# Binder substitutions against a DUF7365 domain-containing protein

Target, a DUF7365 domain-containing protein: MGGSMPESIKAEFLLWLLGTAIPVVSMYVTNKGKIKETEHRMTVLEMKVEQAESKAIHNATRLDGHDEQYRAMYAIVEQVKHLSMTLEEVRQDVKSLAKKE

Starting minibinder: SREEIYREAMRIVEEKLAKVPVPPGPYTELLHREALAIFRRAVEEQRGRSAEDIYDALGRGNDRVFDLAERRLERVLEEAD

Predicted complex (target, then binder):
């Protein structure tokens, strides 16, 4: 990815693409199904964590405090994965109650 | 009956969310408590409504959980700066 452009300009362009264009494209593709909306939301969270990790690579020689914060971010993403799986189970169980009406 | 649907939906929410593993830490423990509150409220606001209405309300609750998670990540990133 390094080449004819300065590193800071390439990184900023890449972050712009990851932060804006990819979620927009993902939203268009997944508008076909409400189940895919949860997958899109999860992808956005994962991309935000990856953006933070890329920033931290530039600062890798600095502070142990960044390691604690990245552990917290990965723990949040992991918790959301568990919650989203459970929510889908809950929603399907509630949908099954409609058959009793 | 609609009351039976309400009671069963609430039981499902409570039972299933109690089984979600929660990594230790203040952010994950708070997120879990807030997610449970959101799902409980979604069911409570639809008391007397159809199971389909409760299903739709839980979908909106899921969006609120993702919104909370995004705000928590942004806060963690701001504290890193």
């Amino acid at each position: 990815m390094g080449g004819s452009m300065p590193e800071s300009i390439k990184a900023e362009f890449l972050l712009w693409l990851l932060g804006t264009a990819i979620p927009v494209v993902s939203m268009y593709v997944t508008n076909k199904g409400k189940i895919k909306e949860t997958e899109h939301r999860m992808t956005v969270l994962e991309m935000k964590v990856e953006q933070a990790e890329s920033k931290a690579i530039h600062n890798a020689t600095r502070l142990d405090g960044h390691d604690e914060q990245y552990r917290a971010m990965y723990a949040i993403v992991e918790q959301v994965k568990h919650l989203s799986m459970t929510l889908e189970e809950v929603r399907q169980d509630v949908k099954s109650l409609a058959k009793k009406e | 009956s609609r009351e039976e649907i309400y009671r069963e939906a609430m039981r499902i929410v409570e039972e299933k969310l109690a089984k979600v593993p929660v990594p230790p830490g203040p952010y994950t423990e708070l997120l879990h408590r807030e997610a449970l509150a959101i799902f409980r409220r979604a069911v409570e606001e639809q008391r007397g409504r159809s199971a389909e209405d409760i299903y739709d309300a839980l979908g909106r609750g899921n969006d609120r959980v993702f919104d909370l998670a995004e705000r928590r990540l942004e806060r963690v990133l701001e504290e890193a700066d």

All structures and outcomes here are computed predictions, not measurements, and real binding may differ.

## L58->P

Q: In the starting design, our first reference, L58 on helix 3 rests against target L87, R91 and V94. What is the expected binding outcome of L58->P?

A: Probably diminished binding, so the reference stays. The mutant cannot be placed reliably on the target. Proline lacks a backbone amide hydrogen and likely disrupts the helix.

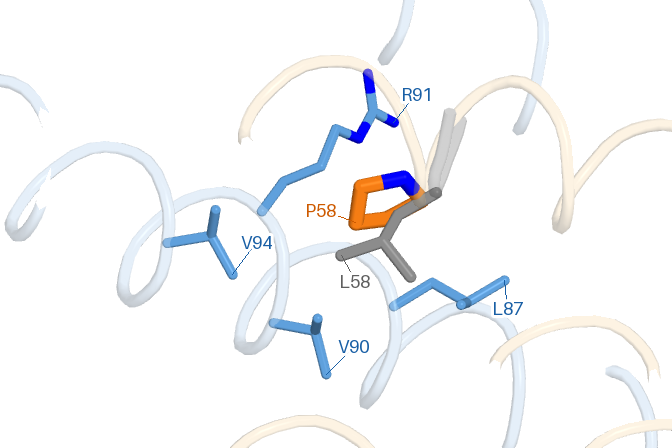
L58->P with target L87, V90, R91 and V94, showing the old side chain in gray, the new in orange and target residues in blue. The close-ups each come from a single predicted structure, whose polar contacts are dashed; the description keeps to bonds found in a majority of the models.

## K16->N/A51->S/D67->R

Q: On helix 1, K16 forms salt bridges with target E89 and D93. On helix 3, A51 touches target L97 and A98, and D67 pairs with target R41. What's the verdict on K16->N/A51->S/D67->R?

A: Unfavorable: weaker predicted binding, and the mutant is dropped. No dependable complex emerges. Removing one charge and reversing another plausibly breaks the salt bridges, but no substitution can be singled out.

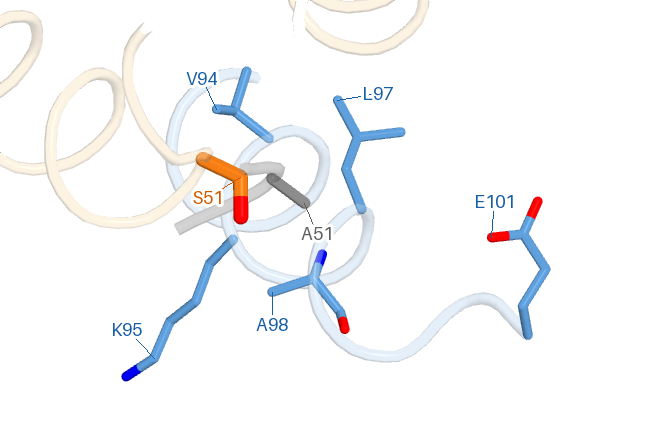
A51->S with target V94, K95, L97, A98 and E101.

## I12->M

Q: I12 on helix 1 lies against target V90 and D93. Does I12->M reduce predicted binding?

A: No, it is expected to hold, and the reference stands. Methionine keeps both contacts and adds target L97, suggesting that either hydrophobic side chain serves.

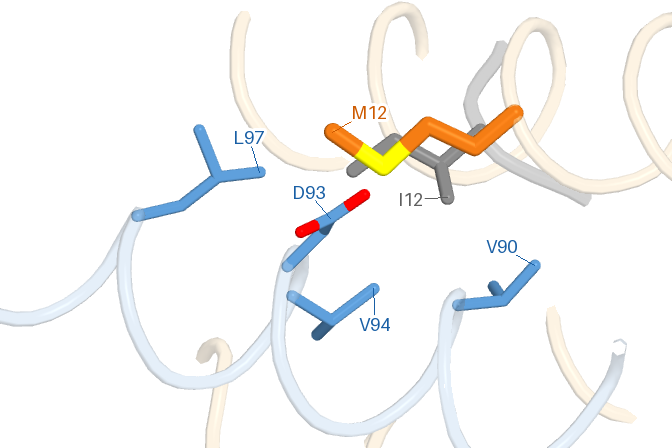
I12->M with target V90, D93, V94 and L97.

## P23->Q/V76->A

Q: Binder loop residue P23 touches target Q79, while V76 on helix 3 meets target Q69 and M73. What is expected of P23->Q/V76->A?

A: Probably unchanged binding, so neither is kept. Binder Q23 reaches target A75 and E78 and makes a backbone hydrogen bond with target Q79, while the alanine only grazes the target. Gain and loss may cancel.

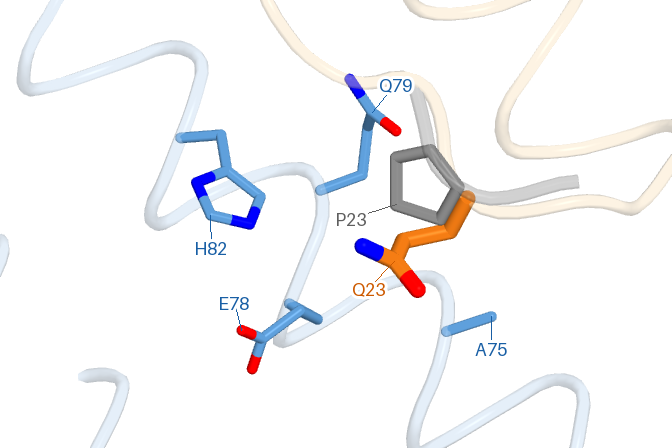
P23->Q with target A75, E78, Q79 and H82.

## E8->F/L73->P/V76->I

Q: E8 on helix 1 touches target L97. On helix 3, L73 meets target V49, M73 and I76, and binder V76 meets target Q69 and M73. What's the verdict on E8->F/L73->P/V76->I?

A: Unfavorable: modelled binding weakens, and the reference stays. The bound arrangement is uncertain. Proline within a helix is the likeliest cause, though it is not tested alone.

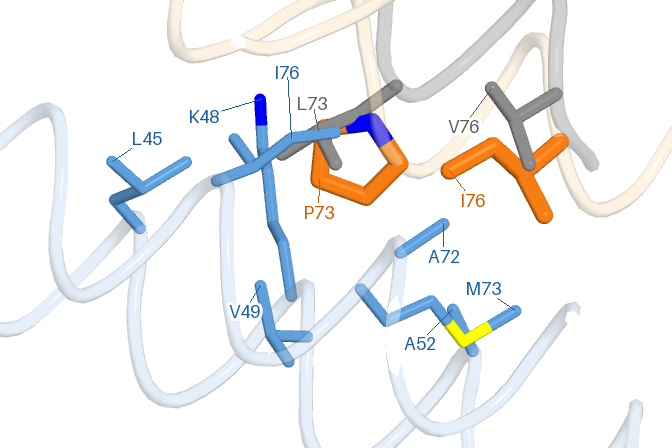
L73->P/V76->I with target residues including V49, M73 and I76.

## I54->V

Q: I54 on helix 3 sits against target V94. Does I54->V reduce predicted binding?

A: No, computed binding holds, and the reference is retained. Valine still reaches target V94, so the extra carbon of isoleucine seems dispensable.

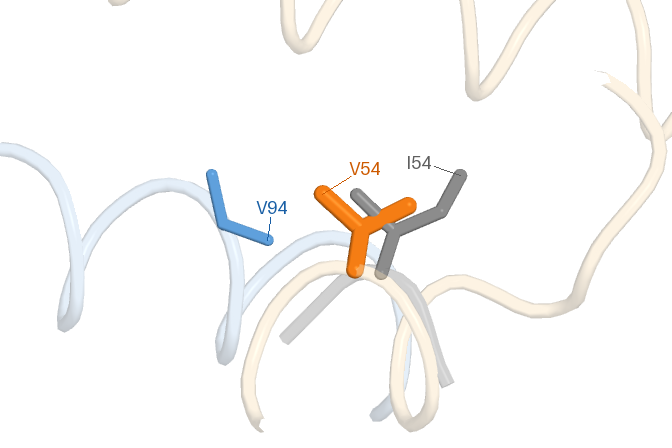
I54->V with target V94.

## P23->Y/L73->V/V76->D

Q: Binder P23 touches target Q79, while binder L73 and V76 together cover target V49, Q69, M73 and I76. What is the expected outcome of P23->Y/L73->V/V76->D?

A: Probably unchanged binding, and none is carried forward. The tyrosine lies along target E78, Q79 and H82, hydrogen bonding to the histidine. The valine loses target M73 and the aspartate loses target Q69, perhaps offsetting the loop's gains.

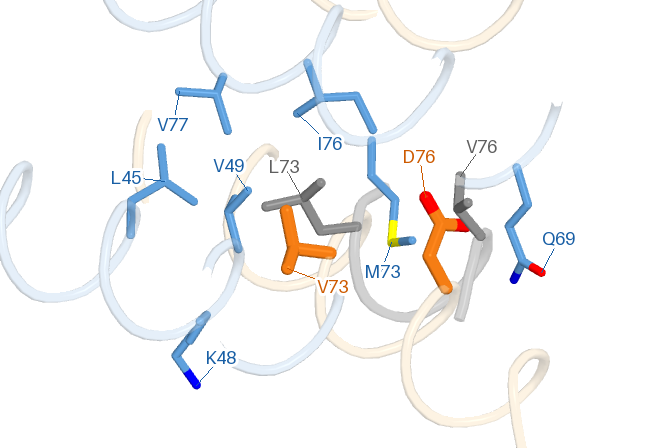
L73->V/V76->D with target residues including V49, Q69, M73 and I76.

## E8->V/L58->F

Q: Binder E8 contacts target L97, and binder L58 fits against target L87, R91 and V94. What's the verdict on E8->V/L58->F?

A: Strongly unfavorable: predicted binding is much weaker, and the mutant is discarded. No trustworthy placement is found. A rigid aromatic ring may overcrowd leucine's site, although valine, a poorer helix former than glutamate, could contribute.

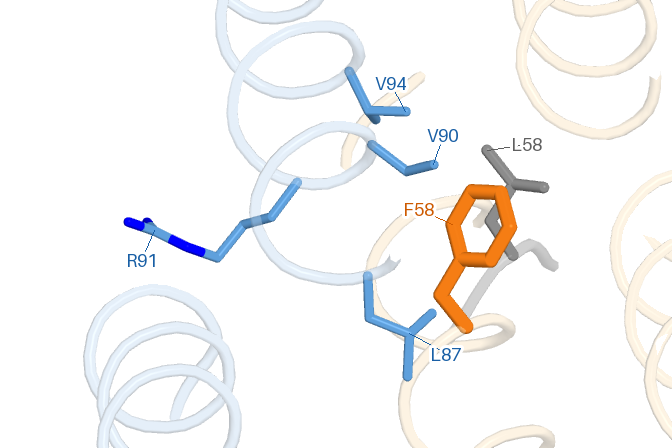
L58->F with target L87, V90, R91 and V94.

## F66->L

Q: F66 on helix 3 spans target T38, R41, M42, L45, V80 and S84. Does F66->L reduce predicted binding?

A: No, it holds in the model, and the reference keeps phenylalanine. Of those partners, leucine retains only target R41. The contacts do not explain why this costs so little.

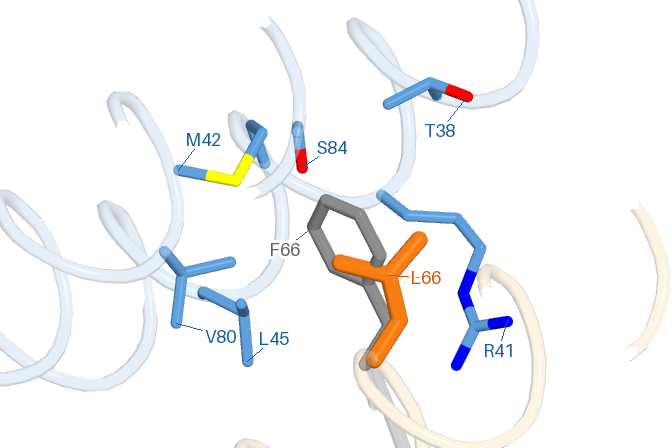
F66->L with target T38, R41, M42, L45, V80 and S84.

## L17->M/P23->Q/T28->A

Q: L17 on helix 1 just brushes target L83 and T86. Binder P23 touches target Q79, and T28 on helix 2 meets target A75 and Q79. What is expected of L17->M/P23->Q/T28->A?

A: Probably improved binding, and this mutant becomes the reference. Methionine settles against target L83, and alanine keeps threonine's partners. Glutamine contacts target A75, E78 and Q79 and hydrogen bonds to target H82, while the loop gains backbone hydrogen bonds with target Q79. The region may fit more snugly as a whole. P23->Q brings no gain alongside V76->A, so it cannot take sole credit.

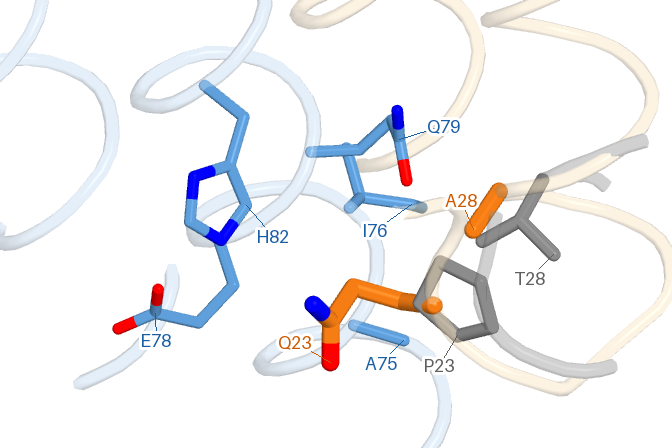
P23->Q/T28->A with target A75, I76, E78, Q79 and H82.

## L73->Q

Q: Binder L73 now lies against target L45, V49, M73 and I76. What's the verdict on L73->Q?

A: Indifferent: no real change in predicted binding, so the reference stands. Glutamine keeps only target M73 and I76, suggesting that the other hydrophobic contacts are not essential.

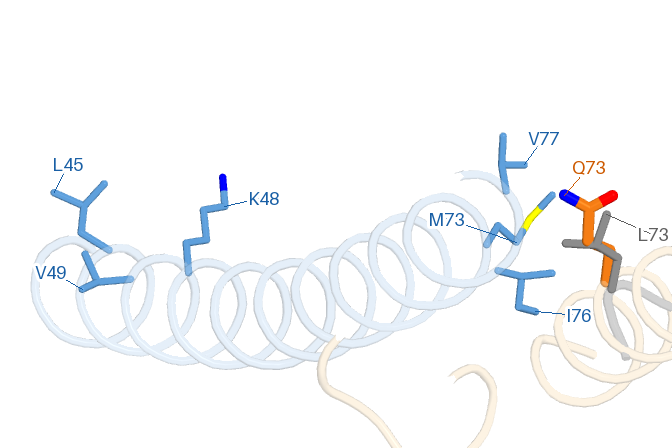
L73->Q with target residues including L45, V49, M73 and I76.

## R72->L/L73->Q

Q: R72 on helix 3 scarcely reaches target I76, and binder L73 covers target L45, V49, M73 and I76. Does R72->L/L73->Q reduce predicted binding?

A: No, it is expected to increase it, and both enter the reference. Binder Q73 hydrogen bonds to target N59, binder L31 and A69 gain target V80, and binder F66 leaves target T38 and R41. Since L73->Q alone is neutral, R72->L appears to make the difference, at least in this pairing. The new leucine hardly touches the target, so it may act indirectly, by changing how the helices sit together.

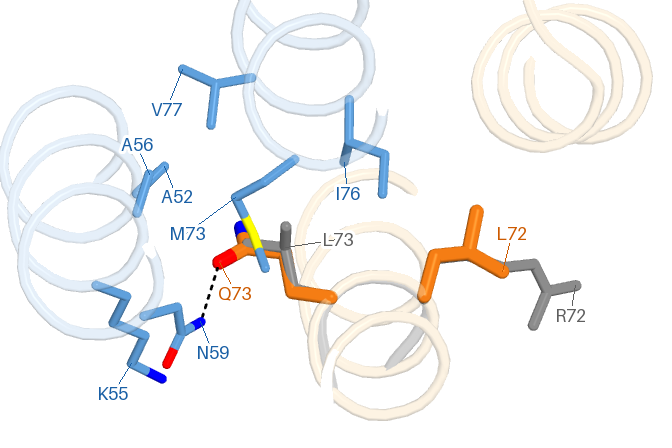
R72->L/L73->Q, with the old binder laid onto the new pose, near target residues including N59, M73 and I76.

## E52->P/D81->G

Q: E52 on helix 3 has no consistent target partner, and the binder's terminal D81 only skims target R62. What is the expected outcome of E52->P/D81->G?

A: Probably unchanged binding, and neither is kept. Proline grazes target A98, and glycine makes no lasting contact. Position 52 lies near the beginning of its helix, where proline is usually easier to accommodate.

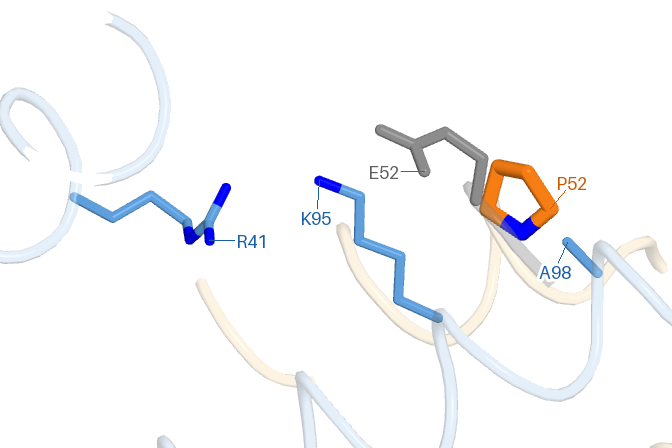
E52->P with target R41, K95 and A98.

## I5->L/E70->F

Q: I5 on helix 1 touches target E101, and E70 on helix 3 now forms a salt bridge with target K55. What's the verdict on I5->L/E70->F?

A: Indifferent: computed binding is about the same, and the reference remains. Leucine meets target L97, and phenylalanine lies across target Q51, A52 and K55. Added packing may compensate for the lost charge pair.

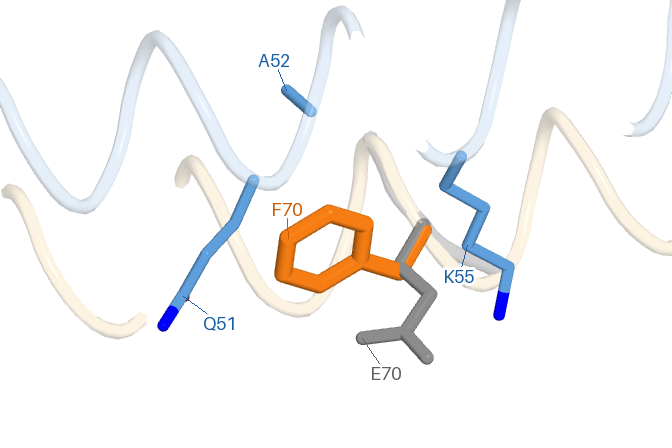
E70->F with target Q51, A52 and K55.

## V13->L

Q: V13 on helix 1 makes only glancing contact with target V90. Does V13->L reduce predicted binding?

A: No, modelled binding increases, and this mutant becomes the reference. Leucine rests against target V90, probably because its longer side chain closes a gap. Nearby, binder K16, M17 and V20 gain packing with target E89, T86 and H82, respectively, although binder L31 loses target L83.

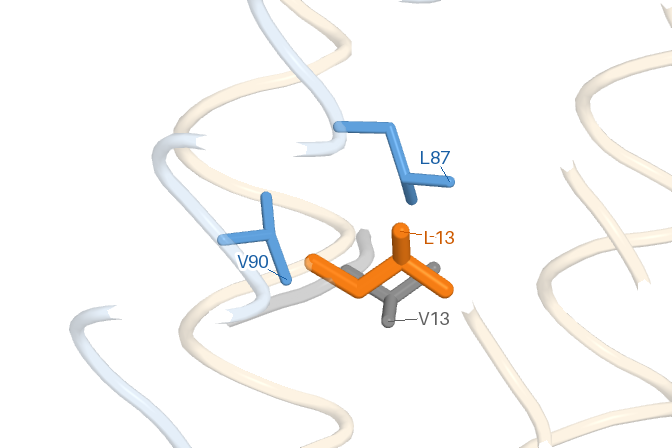
V13->L with target L87 and V90.

## P21->V/L31->I/F39->L

Q: Binder loop residue P21 makes a backbone hydrogen bond to target Q79. On helix 2, L31 touches target Q79 and V80, and F39 meets target L87. What is expected of P21->V/L31->I/F39->L?

A: Probably diminished binding, so the reference stays. Both helix 2 positions keep their partners, but valine loses the hydrogen bond, and binder M17, V20 and Q23 shed contacts. Proline may hold the loop in shape, though its role is not isolated.

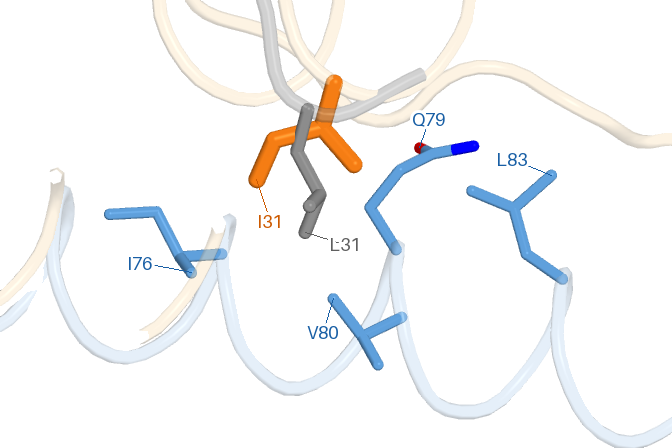
L31->I with target I76, Q79, V80 and L83.

## The design carrying V13->L/L17->M/P23->Q/T28->A/R72->L/L73->Q

This is the best design overall. Its interface is modelled with confidence, and it is predicted to bind far better than the start.

Final sequence: SREEIYREAMRILEEKMAKVPVQPGPYAELLHREALAIFRRAVEEQRGRSAEDIYDALGRGNDRVFDLAERLQERVLEEAD

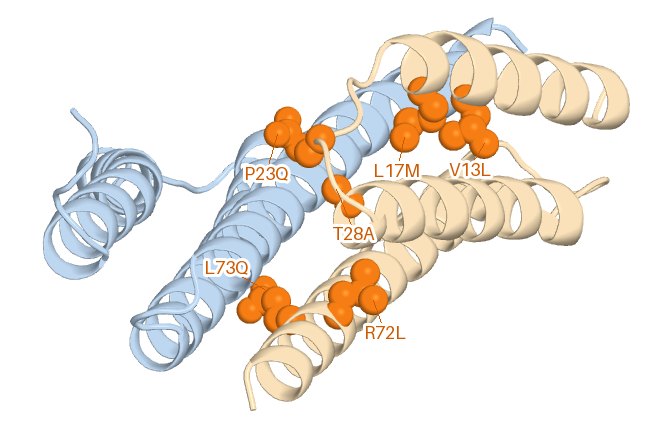
The whole final complex, with the target pale blue, the binder pale orange and side chains that differ from the start as orange spheres.

## What this target wants from a binder

The predictions favor well-fitted hydrophobic side chains along target L83, L87, V90 and V94, supplied by binder I12, L13, A35, F39, I54 and L58. Leucine at 13 is the clearest individual gain, while 12 and 54 accept similar residues. Beside this strip, binder K16 supplies a positive charge for target E89 and D93.

Around target Q79, they favor a loop that makes backbone hydrogen bonds, with binder P21 retained and M17, Q23 and A28 taken as a set. On helix 3, they favor L72 together with a polar Q73 that reaches target N59. Binder positions 66, 70 and 76 appear more forgiving.

The predictions argue against proline inside helix 3, though it is tolerated at 52. Less certainly, because these substitutions come in groups, they also disfavor an aromatic ring at 58, losing proline at 21, and removing or reversing the charges at 16 and 67.